# Redesigning a minibinder for a cyanobacterial peptidase S1

Target, peptidase S1 from Cyanophyceae: MHPRPILTFGAIAALMPLWASSGAIAQSRPNPVVYSSGVTLFEDITLTPNFTPNPATVRGLSGGNQAASDMVQSTQSSTGLCNGFINDQPDHTMVLTQPFPYLSLQVQSRQDTTLIVRDQDGNTWCNDNYQTFSPAIIGEWAAGTYRIWVGGISPRQSAPYVITLSETPETAANPVSPSTIPQLQR

Starting binder: SIIYYLANMDEEDKEEFLEILREAYEGDQYDNFFDELDDLVEEYEKETDDEDEVKRIKSHIKELRKRL

In silico complex, binder last:
């Protein structure tokens, strides 16, 4: 079995060997930027407190054929259910250079989506409030590296989305009360 | 997944995706993006037995490339 470097990562030490998965992709890597030889979605992002523009945005295409609950090995997290279908590879990598007392990560799409976030230590947060509001994970975020998946409700369902990252409740893409969206805790 | 999106996109999806690509990329970045996409489709072709789906994906990629 051959591990192939399919992913685009920043300067973070890729401590883990790649594992075999269905749909492995061969590639080359001229730059560690917008995409790699894997189908890297639109953009990885690095945020420092007081970033501009606020909100910041990144875009991608939702969906995949792997059940999110299988990847997470759970049907739920402290921030919500781990439902839906995702790619094997993360859609975005987000680096937070310092702690954020408040950060809102919200997904907007024409179709229902689900959101999975995993840090470098394997802590995982899920949210799928697609029936009432777009998925979101909001709260206090520790410094670190976060891998983000945006999935679809059904296998192979895919649509464009925008992730909005806001440092204030006033600039959040969906200005709902924090009490109605599960909050991220360190 | 971009493969599933490309396989099933209608005209409204194509117009939306073109807008996204034009906002995200400039100049040679389009060529790099589509080169990577061609490689992804080639790998997908090895794993699927749905030849019509692959043809449809390739046709949509060709159309997108032409309209950019």
């Amino acid at each position: 079995m051959h591990p192939r470097p399919i992913l685009t990562f920043g300067a973070i030490a890729a401590l883990m060997p790649l594992w075999a998965s269905s749909g492995a992709i061969a590639q080359s890597r001229p730059n560690p930027v917008v995409y790699s030889s894997g189908v890297t979605l639109f953009e990885d992002i690095t945020l420092t407190p007081n970033f501009t523009p606020n909100p910041a945005t990144v875009r991608g295409l939702s969906g995949g054929n792997q059940a999110a609950s299988d990847m997470v090995q759970s049907t739920q997290s402290s921030t919500g259910l781990c439902n839906g279908f995702i790619n094997d590879q993360p859609d975005h990598t987000m680096v937070l250079t310092q702690p954020f007392p408040y950060l809102s990560l919200q997904v907007q799409s024409r179709q229902d989506t689900t959101l999975i976030v995993r840090d470098q230590d394997g802590n995982t947060w899920c949210n799928d409030n697609y029936q009432t509001f777009s998925p979101a994970i909001i709260g206090e975020w520790a410094a670190g590296t976060y891998r983000i998946w945006v999935g679809g409700i059904s296998p192979r369902q895919s649509a464009p989305y925008v992730i909005t990252l806001s440092e204030t409740p006033e600039t959040a893409a969906n200005p709902v009360s924090p009490s109605t969206i599960p909050q991220l805790q360190r | 997944s971009i493969i599933y999106y490309l396989a099933n996109m209608d005209e409204e999806d194509k117009e939306e995706f073109l807008e996204i690509l034009r906002e995200a990329y400039e100049g040679d970045q389009y060529d790099n993006f589509f080169d990577e996409l061609d490689d992804l489709v080639e790998e997908y072709e090895k794993e699927t037995d749905d030849e019509d789906e692959v043809k449809r994906i390739k046709s949509h990629i060709k159309e997108l490339r032409k309209r950019l």

All structures and binding outcomes here were predicted by computer, and none was measured in an experiment.

## Round 1: Y4D and A24D

In the binder's first helix, Tyr4 rested against target Gly64, Asn65 and Arg156 and hydrogen-bonded to Asn65. Ala24, in helix 2, had no steady contact. The variant was predicted to bind worse than the starting design, which remained the reference. It had no reliable pose, and neither mutation could be blamed alone.

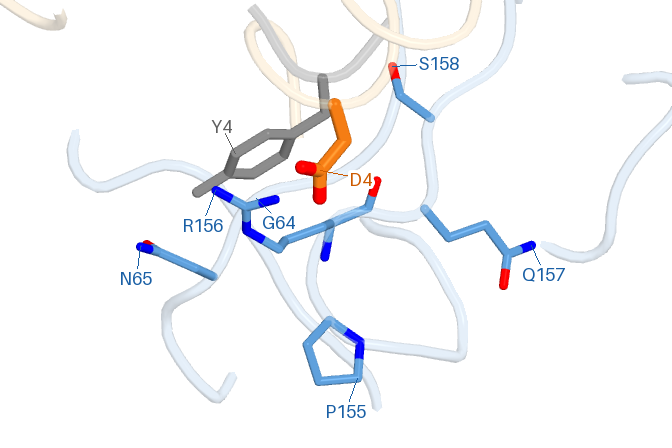
Y4D overlaid on the earlier pose near target Asn65 and Arg156, with the old side chain gray, the new one orange and target residues blue. Here and below, any dashes link polar atoms that lie close in one sampled model; only those that persist from model to model count as bonds in the text.

## Round 2: E12M

Glu12, in the binder's helix 2, only grazed target Arg110. In silico, affinity declined relative to the reference. The variant could not be placed confidently, and so faint an original contact did not explain the loss.

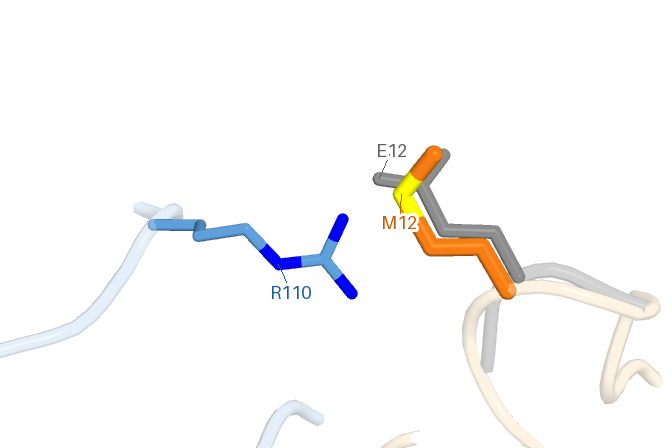
E12M overlaid on the earlier pose beside target Arg110.

## Round 3: Y4D and Y5F

Binder Tyr4 still lay against target Gly64, Asn65 and Arg156, while Tyr5 covered target Leu61, Ser158, Ala159 and Pro160. Together, the mutations yielded a tighter predicted binder, which became the reference.

Asp4 formed a salt bridge with target Arg156, and Phe5 kept its ring's partners without the hydroxyl. The pose shifted: binder Asn8 hydrogen-bonded to the backbone of target Arg156, and binder Asp10 replaced Glu16 in pairing with target Arg110. Matching charges and a nonpolar ring on a largely nonpolar patch plausibly helped, though their shares were unknown.

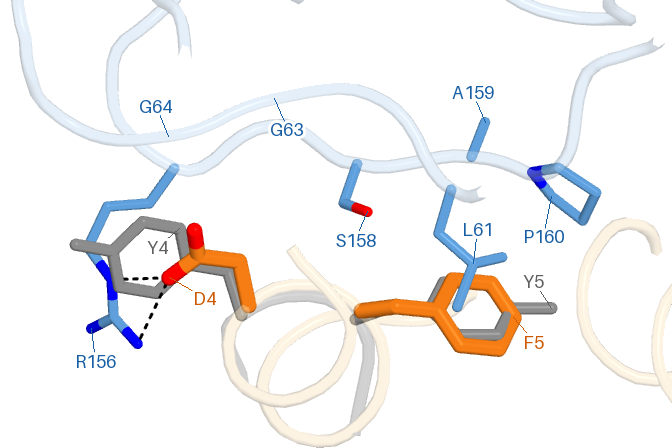
Y4D and Y5F with target Leu61, Arg156, Ser158, Ala159 and Pro160.

## Round 4: N8D and E23V

Binder loop residue Asn8 held its hydrogen bond to the backbone of target Arg156, and Glu23 in helix 2 brushed target Arg59. These mutations severely impaired predicted binding, leaving no dependable pose. Aspartate lacks asparagine's hydrogen-bond donor and valine is a poor helix former, so either could have contributed.

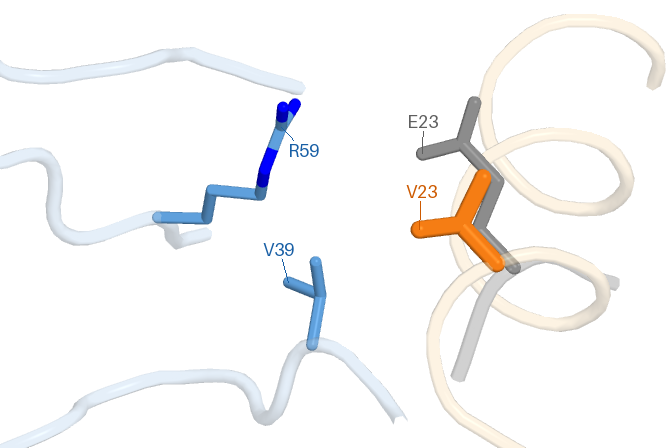
E23V overlaid on the earlier pose near target Val39 and Arg59.

## Round 5: E16Q and F33Y

The binder's Glu16, in helix 2, leaned on target Pro160, while Phe33 in helix 3 skimmed target Tyr35. Computed affinity turned out far lower. No convincing pose emerged, and the old contacts offered little explanation for two such conservative changes.

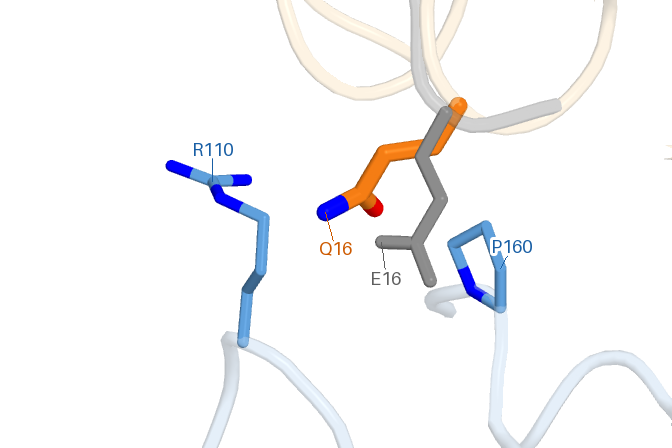
E16Q overlaid on the earlier pose near target Arg110 and Pro160.

## Round 6: N32K and E36K

In the binder's helix 3, Asn32 had no lasting contact and Glu36 just reached target Val33. Predicted engagement with the target faded sharply, and the pose became uncertain. Added positive charge may have suited this arginine-bearing surface poorly.

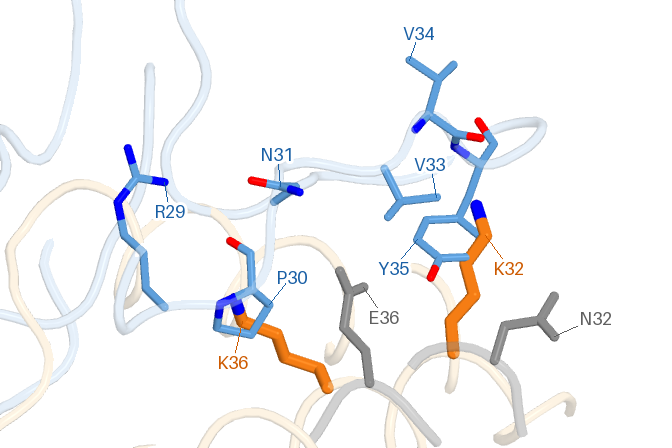
N32K and E36K overlaid on the earlier pose near target Arg29, Val33 and Tyr35.

## Round 7: S1Q

The binder's N-terminal Ser1 made backbone-to-backbone hydrogen bonds with target Ser62 and Gly63, and its backbone also bonded to target Ser158. The variant was a worse predicted binder than the reference.

Gln1 kept the Ser158 bond but traded the others for bonds to target Asn87, Asp91 and the Leu61 backbone. The pose moved, and binder Asn8 and Tyr44 lost their bonds to target Arg156. The longer side chain probably displaced a snugly seated terminus.

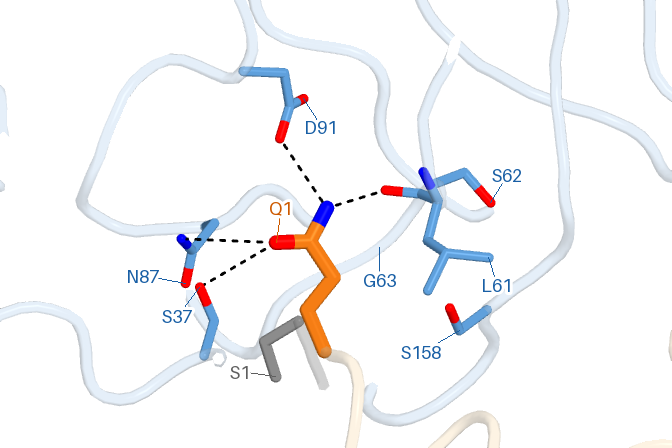
S1Q among target Leu61, Ser62, Gly63, Asn87, Asp91 and Ser158.

## Round 8: E23D and L40V

Binder Glu23 grazed target Arg59, and Leu40 in helix 3 grazed target Gln27. Modelled affinity was on par with the reference, which was retained.

Asp23 made no steady contact, while Val40 met target Pro32. In a shifted pose, binder Glu16 paired with target Arg110 in place of Asp10 and Asp13, suggesting that nearby acids could stand in for one another.

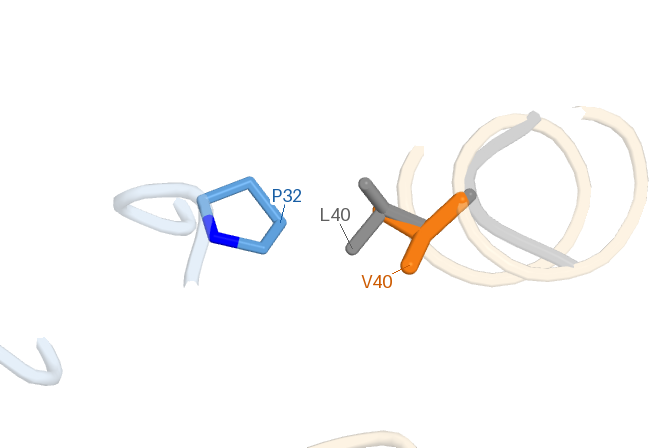
L40V near target Pro32, with the old binder overlaid on the new pose.

## Round 9: A24D and I61V

Neither binder Ala24 nor Ile61, in helix 4, touched the target consistently. The pair yielded a tighter predicted binder and was carried forward.

The pose shifted, with Asp24 settling against target Gly38 and Val39, while Val61 remained out of contact. The added contact may have helped, but A24D was not tested alone. Both Asp4 and Asp24, unfavorable together in round 1, now belonged to the reference, so their effect apparently depended on the surrounding sequence.

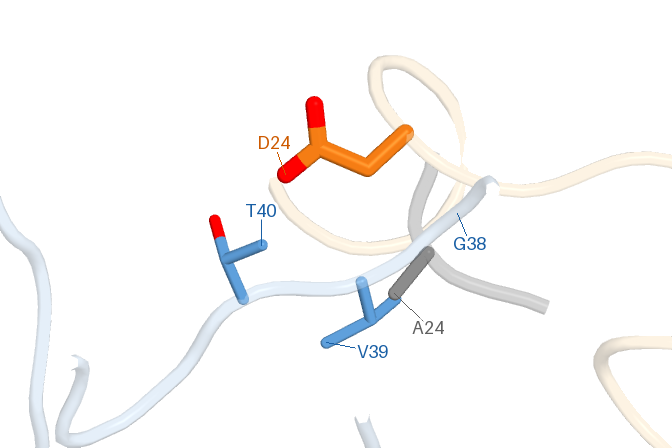
A24D beside target Gly38, Val39 and Thr40.

## Round 10: L64V

Leu64, in the binder's helix 4, had no steady target contact. Shortening it had essentially no effect on predicted binding, and the reference stood. Val64 also stayed clear of the target, consistent with a minor role, although the binder's contacts around target Arg110 rearranged.

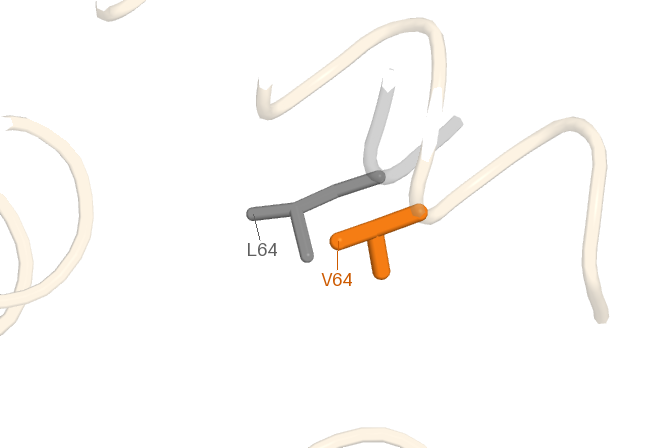
L64V, with no target residue close enough to draw.

## Round 11: D4L and E23W

Binder Asp4 formed a salt bridge with target Arg156, and Glu23 now formed one with target Arg59. Predicted affinity turned out much lower.

Leu4 nestled against target Gly63, Gly64, Arg156 and Ser158, while Trp23 hardly reached Arg59. Both salt bridges vanished, as did the one from binder Glu53 to target Arg156. Nonpolar contact seemingly could not replace this charge pairing.

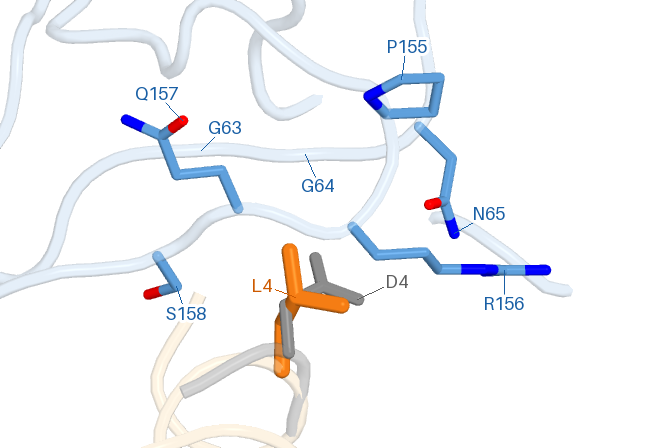
D4L near target Gly63, Gly64, Arg156 and Ser158.

## Round 12: E12L and E43D

Binder Glu12 lay against target Arg110, while Glu43 in helix 3 had no regular partner. Predicted engagement held steady, and the reference was kept. Leu12 still touched Arg110, perhaps along the arginine's hydrocarbon stem, and Asp43 gained no contact.

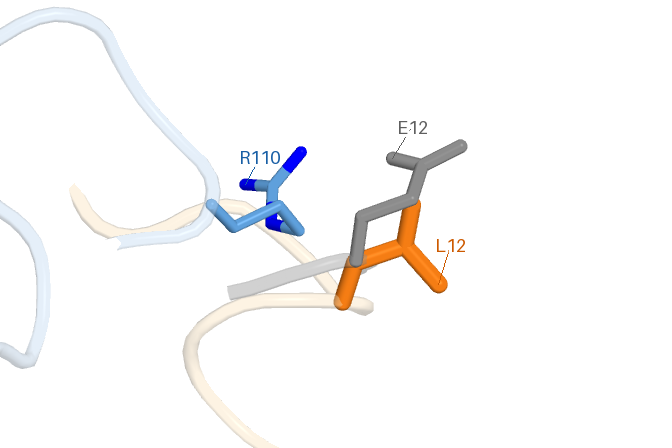
E12L, from the double mutant, beside target Arg110.

## Round 13: E12L

This round changed only binder Glu12, the neighbor of target Arg110. The variant was predicted to bind about as well as the reference and was not adopted. Leu12 again preserved the contact, suggesting that charge was dispensable here in this design.

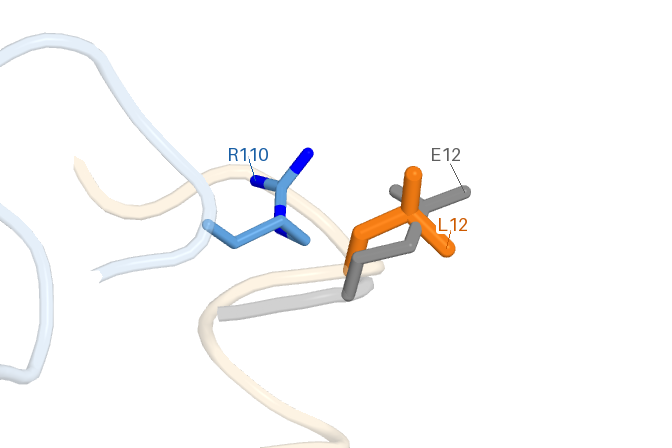
E12L alone beside target Arg110.

## Round 14: M9P

Met9, in the loop between the binder's first two helices, had no steady target contact. In silico, affinity improved, making this variant the reference.

Pro9 made no contact either, and binder Asn8 lost its bond to the backbone of target Arg156. The contacts did not explain the gain, though proline may have stiffened the loop in a useful shape.

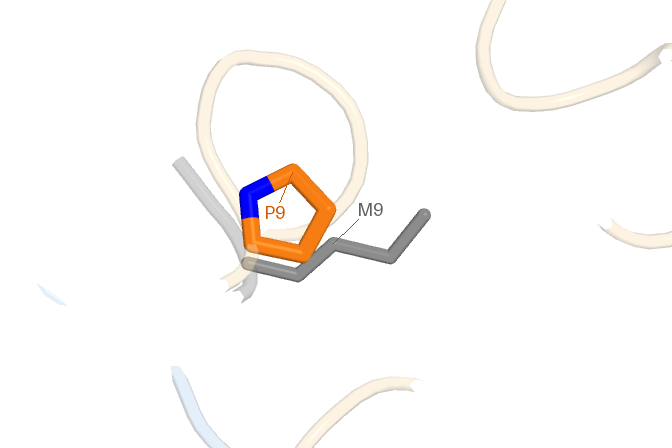
M9P, with no target residue close enough to draw.

## Round 15: D28G and E36W

Binder loop residue Asp28 had no consistent contact, while Glu36 now rested on target Tyr35. The mutations yielded a tighter predicted binder, and both were kept.

Trp36 lay against target Phe42, and Gly28 stayed out of contact. As the pose shifted, binder Asp24 hydrogen-bonded to the backbone of target Leu41. Aromatic packing was a plausible benefit, but glycine could also have eased the loop's turn.

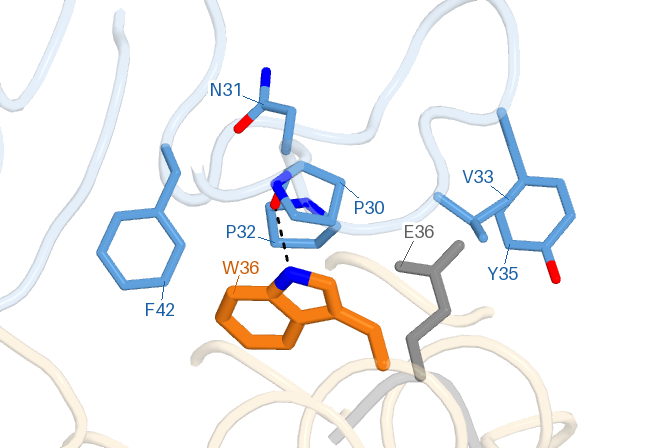
E36W near target Pro32, Tyr35 and Phe42.

## Round 16: E12M and E47K

Binder Glu12 by now formed a salt bridge with target Arg110, while Glu47 in helix 3 had no stable partner. The pair greatly impaired predicted binding, and no trustworthy pose was found. Losing negative charge may have hurt, though leucine had been tolerated at position 12. Methionine had also fared poorly in round 2, for unclear reasons.

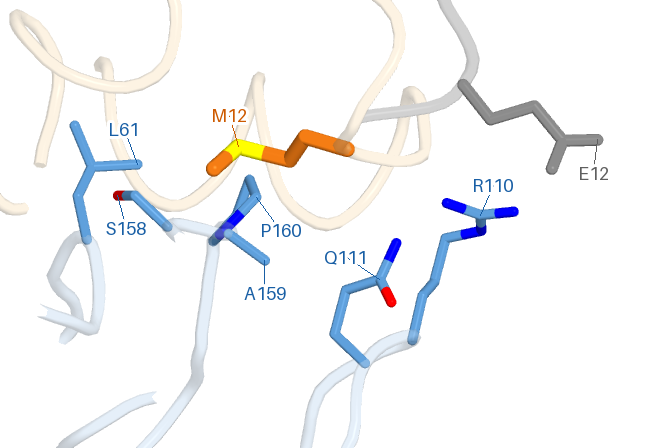
E12M overlaid on the earlier pose near target Arg110, Gln111 and Pro160.

## Round 17: W36K and Y44I

In the binder's helix 3, Trp36 sat against target Phe42 and Tyr44 grazed target Arg156. Computed affinity turned out lower than the reference's.

Lys36 only brushed target Val34 and Ser36, while Ile44 met target Arg29. The pose shifted, and binder Asp24 lost its bond to target Leu41. Losing the aromatic contact was a likely contributor, though it was not isolated.

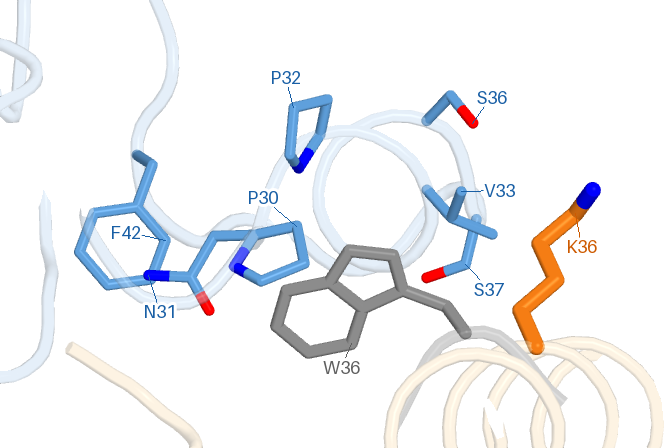
W36K near target Val33, Ser36 and Phe42.

## What this target wants

The best design came from round 15 and carried Y4D, Y5F, M9P, A24D, D28G, E36W and I61V. It had a confident modelled interface and was predicted to bind far better than the start.

Final binder: SIIDFLANPDEEDKEEFLEILREDYEGGQYDNFFDWLDDLVEEYEKETDDEDEVKRIKSHVKELRKRL

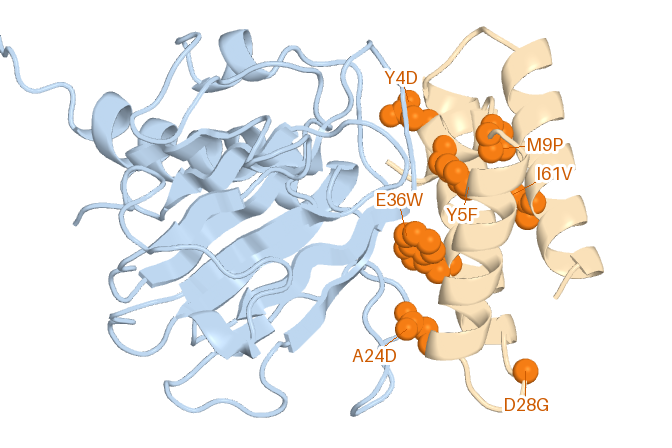
The final complex, with the target pale blue, the binder pale orange and side chains changed from the start as orange spheres.

The predictions favored acids facing the target's arginines: binder Asp4 and Glu53 at Arg156, binder Asp10, Glu12 and Asp13 at Arg110, and binder Glu23 at Arg59. Of the acids at Arg110, Glu12 could give way to leucine in an earlier design.

They also favored nonpolar side chains in between. Binder Ile2, Phe5 and Phe17 gathered on target Leu61, with Phe5 extending to Pro160. Binder Phe17 and Ile20 covered target Leu41, and the binder's Trp36 met target Phe42. The binder's small Ser1 bonded to the backbone of target Ser62 and Gly63, and its Asp24 to that of target Leu41. Proline suited binder position 9 without contacting the target.

The predictions argued against glutamine at binder position 1 and methionine at 12. They also disfavored lysines in helix 3 and nonpolar replacements for Asp4 and Glu23, although those were only tried in pairs.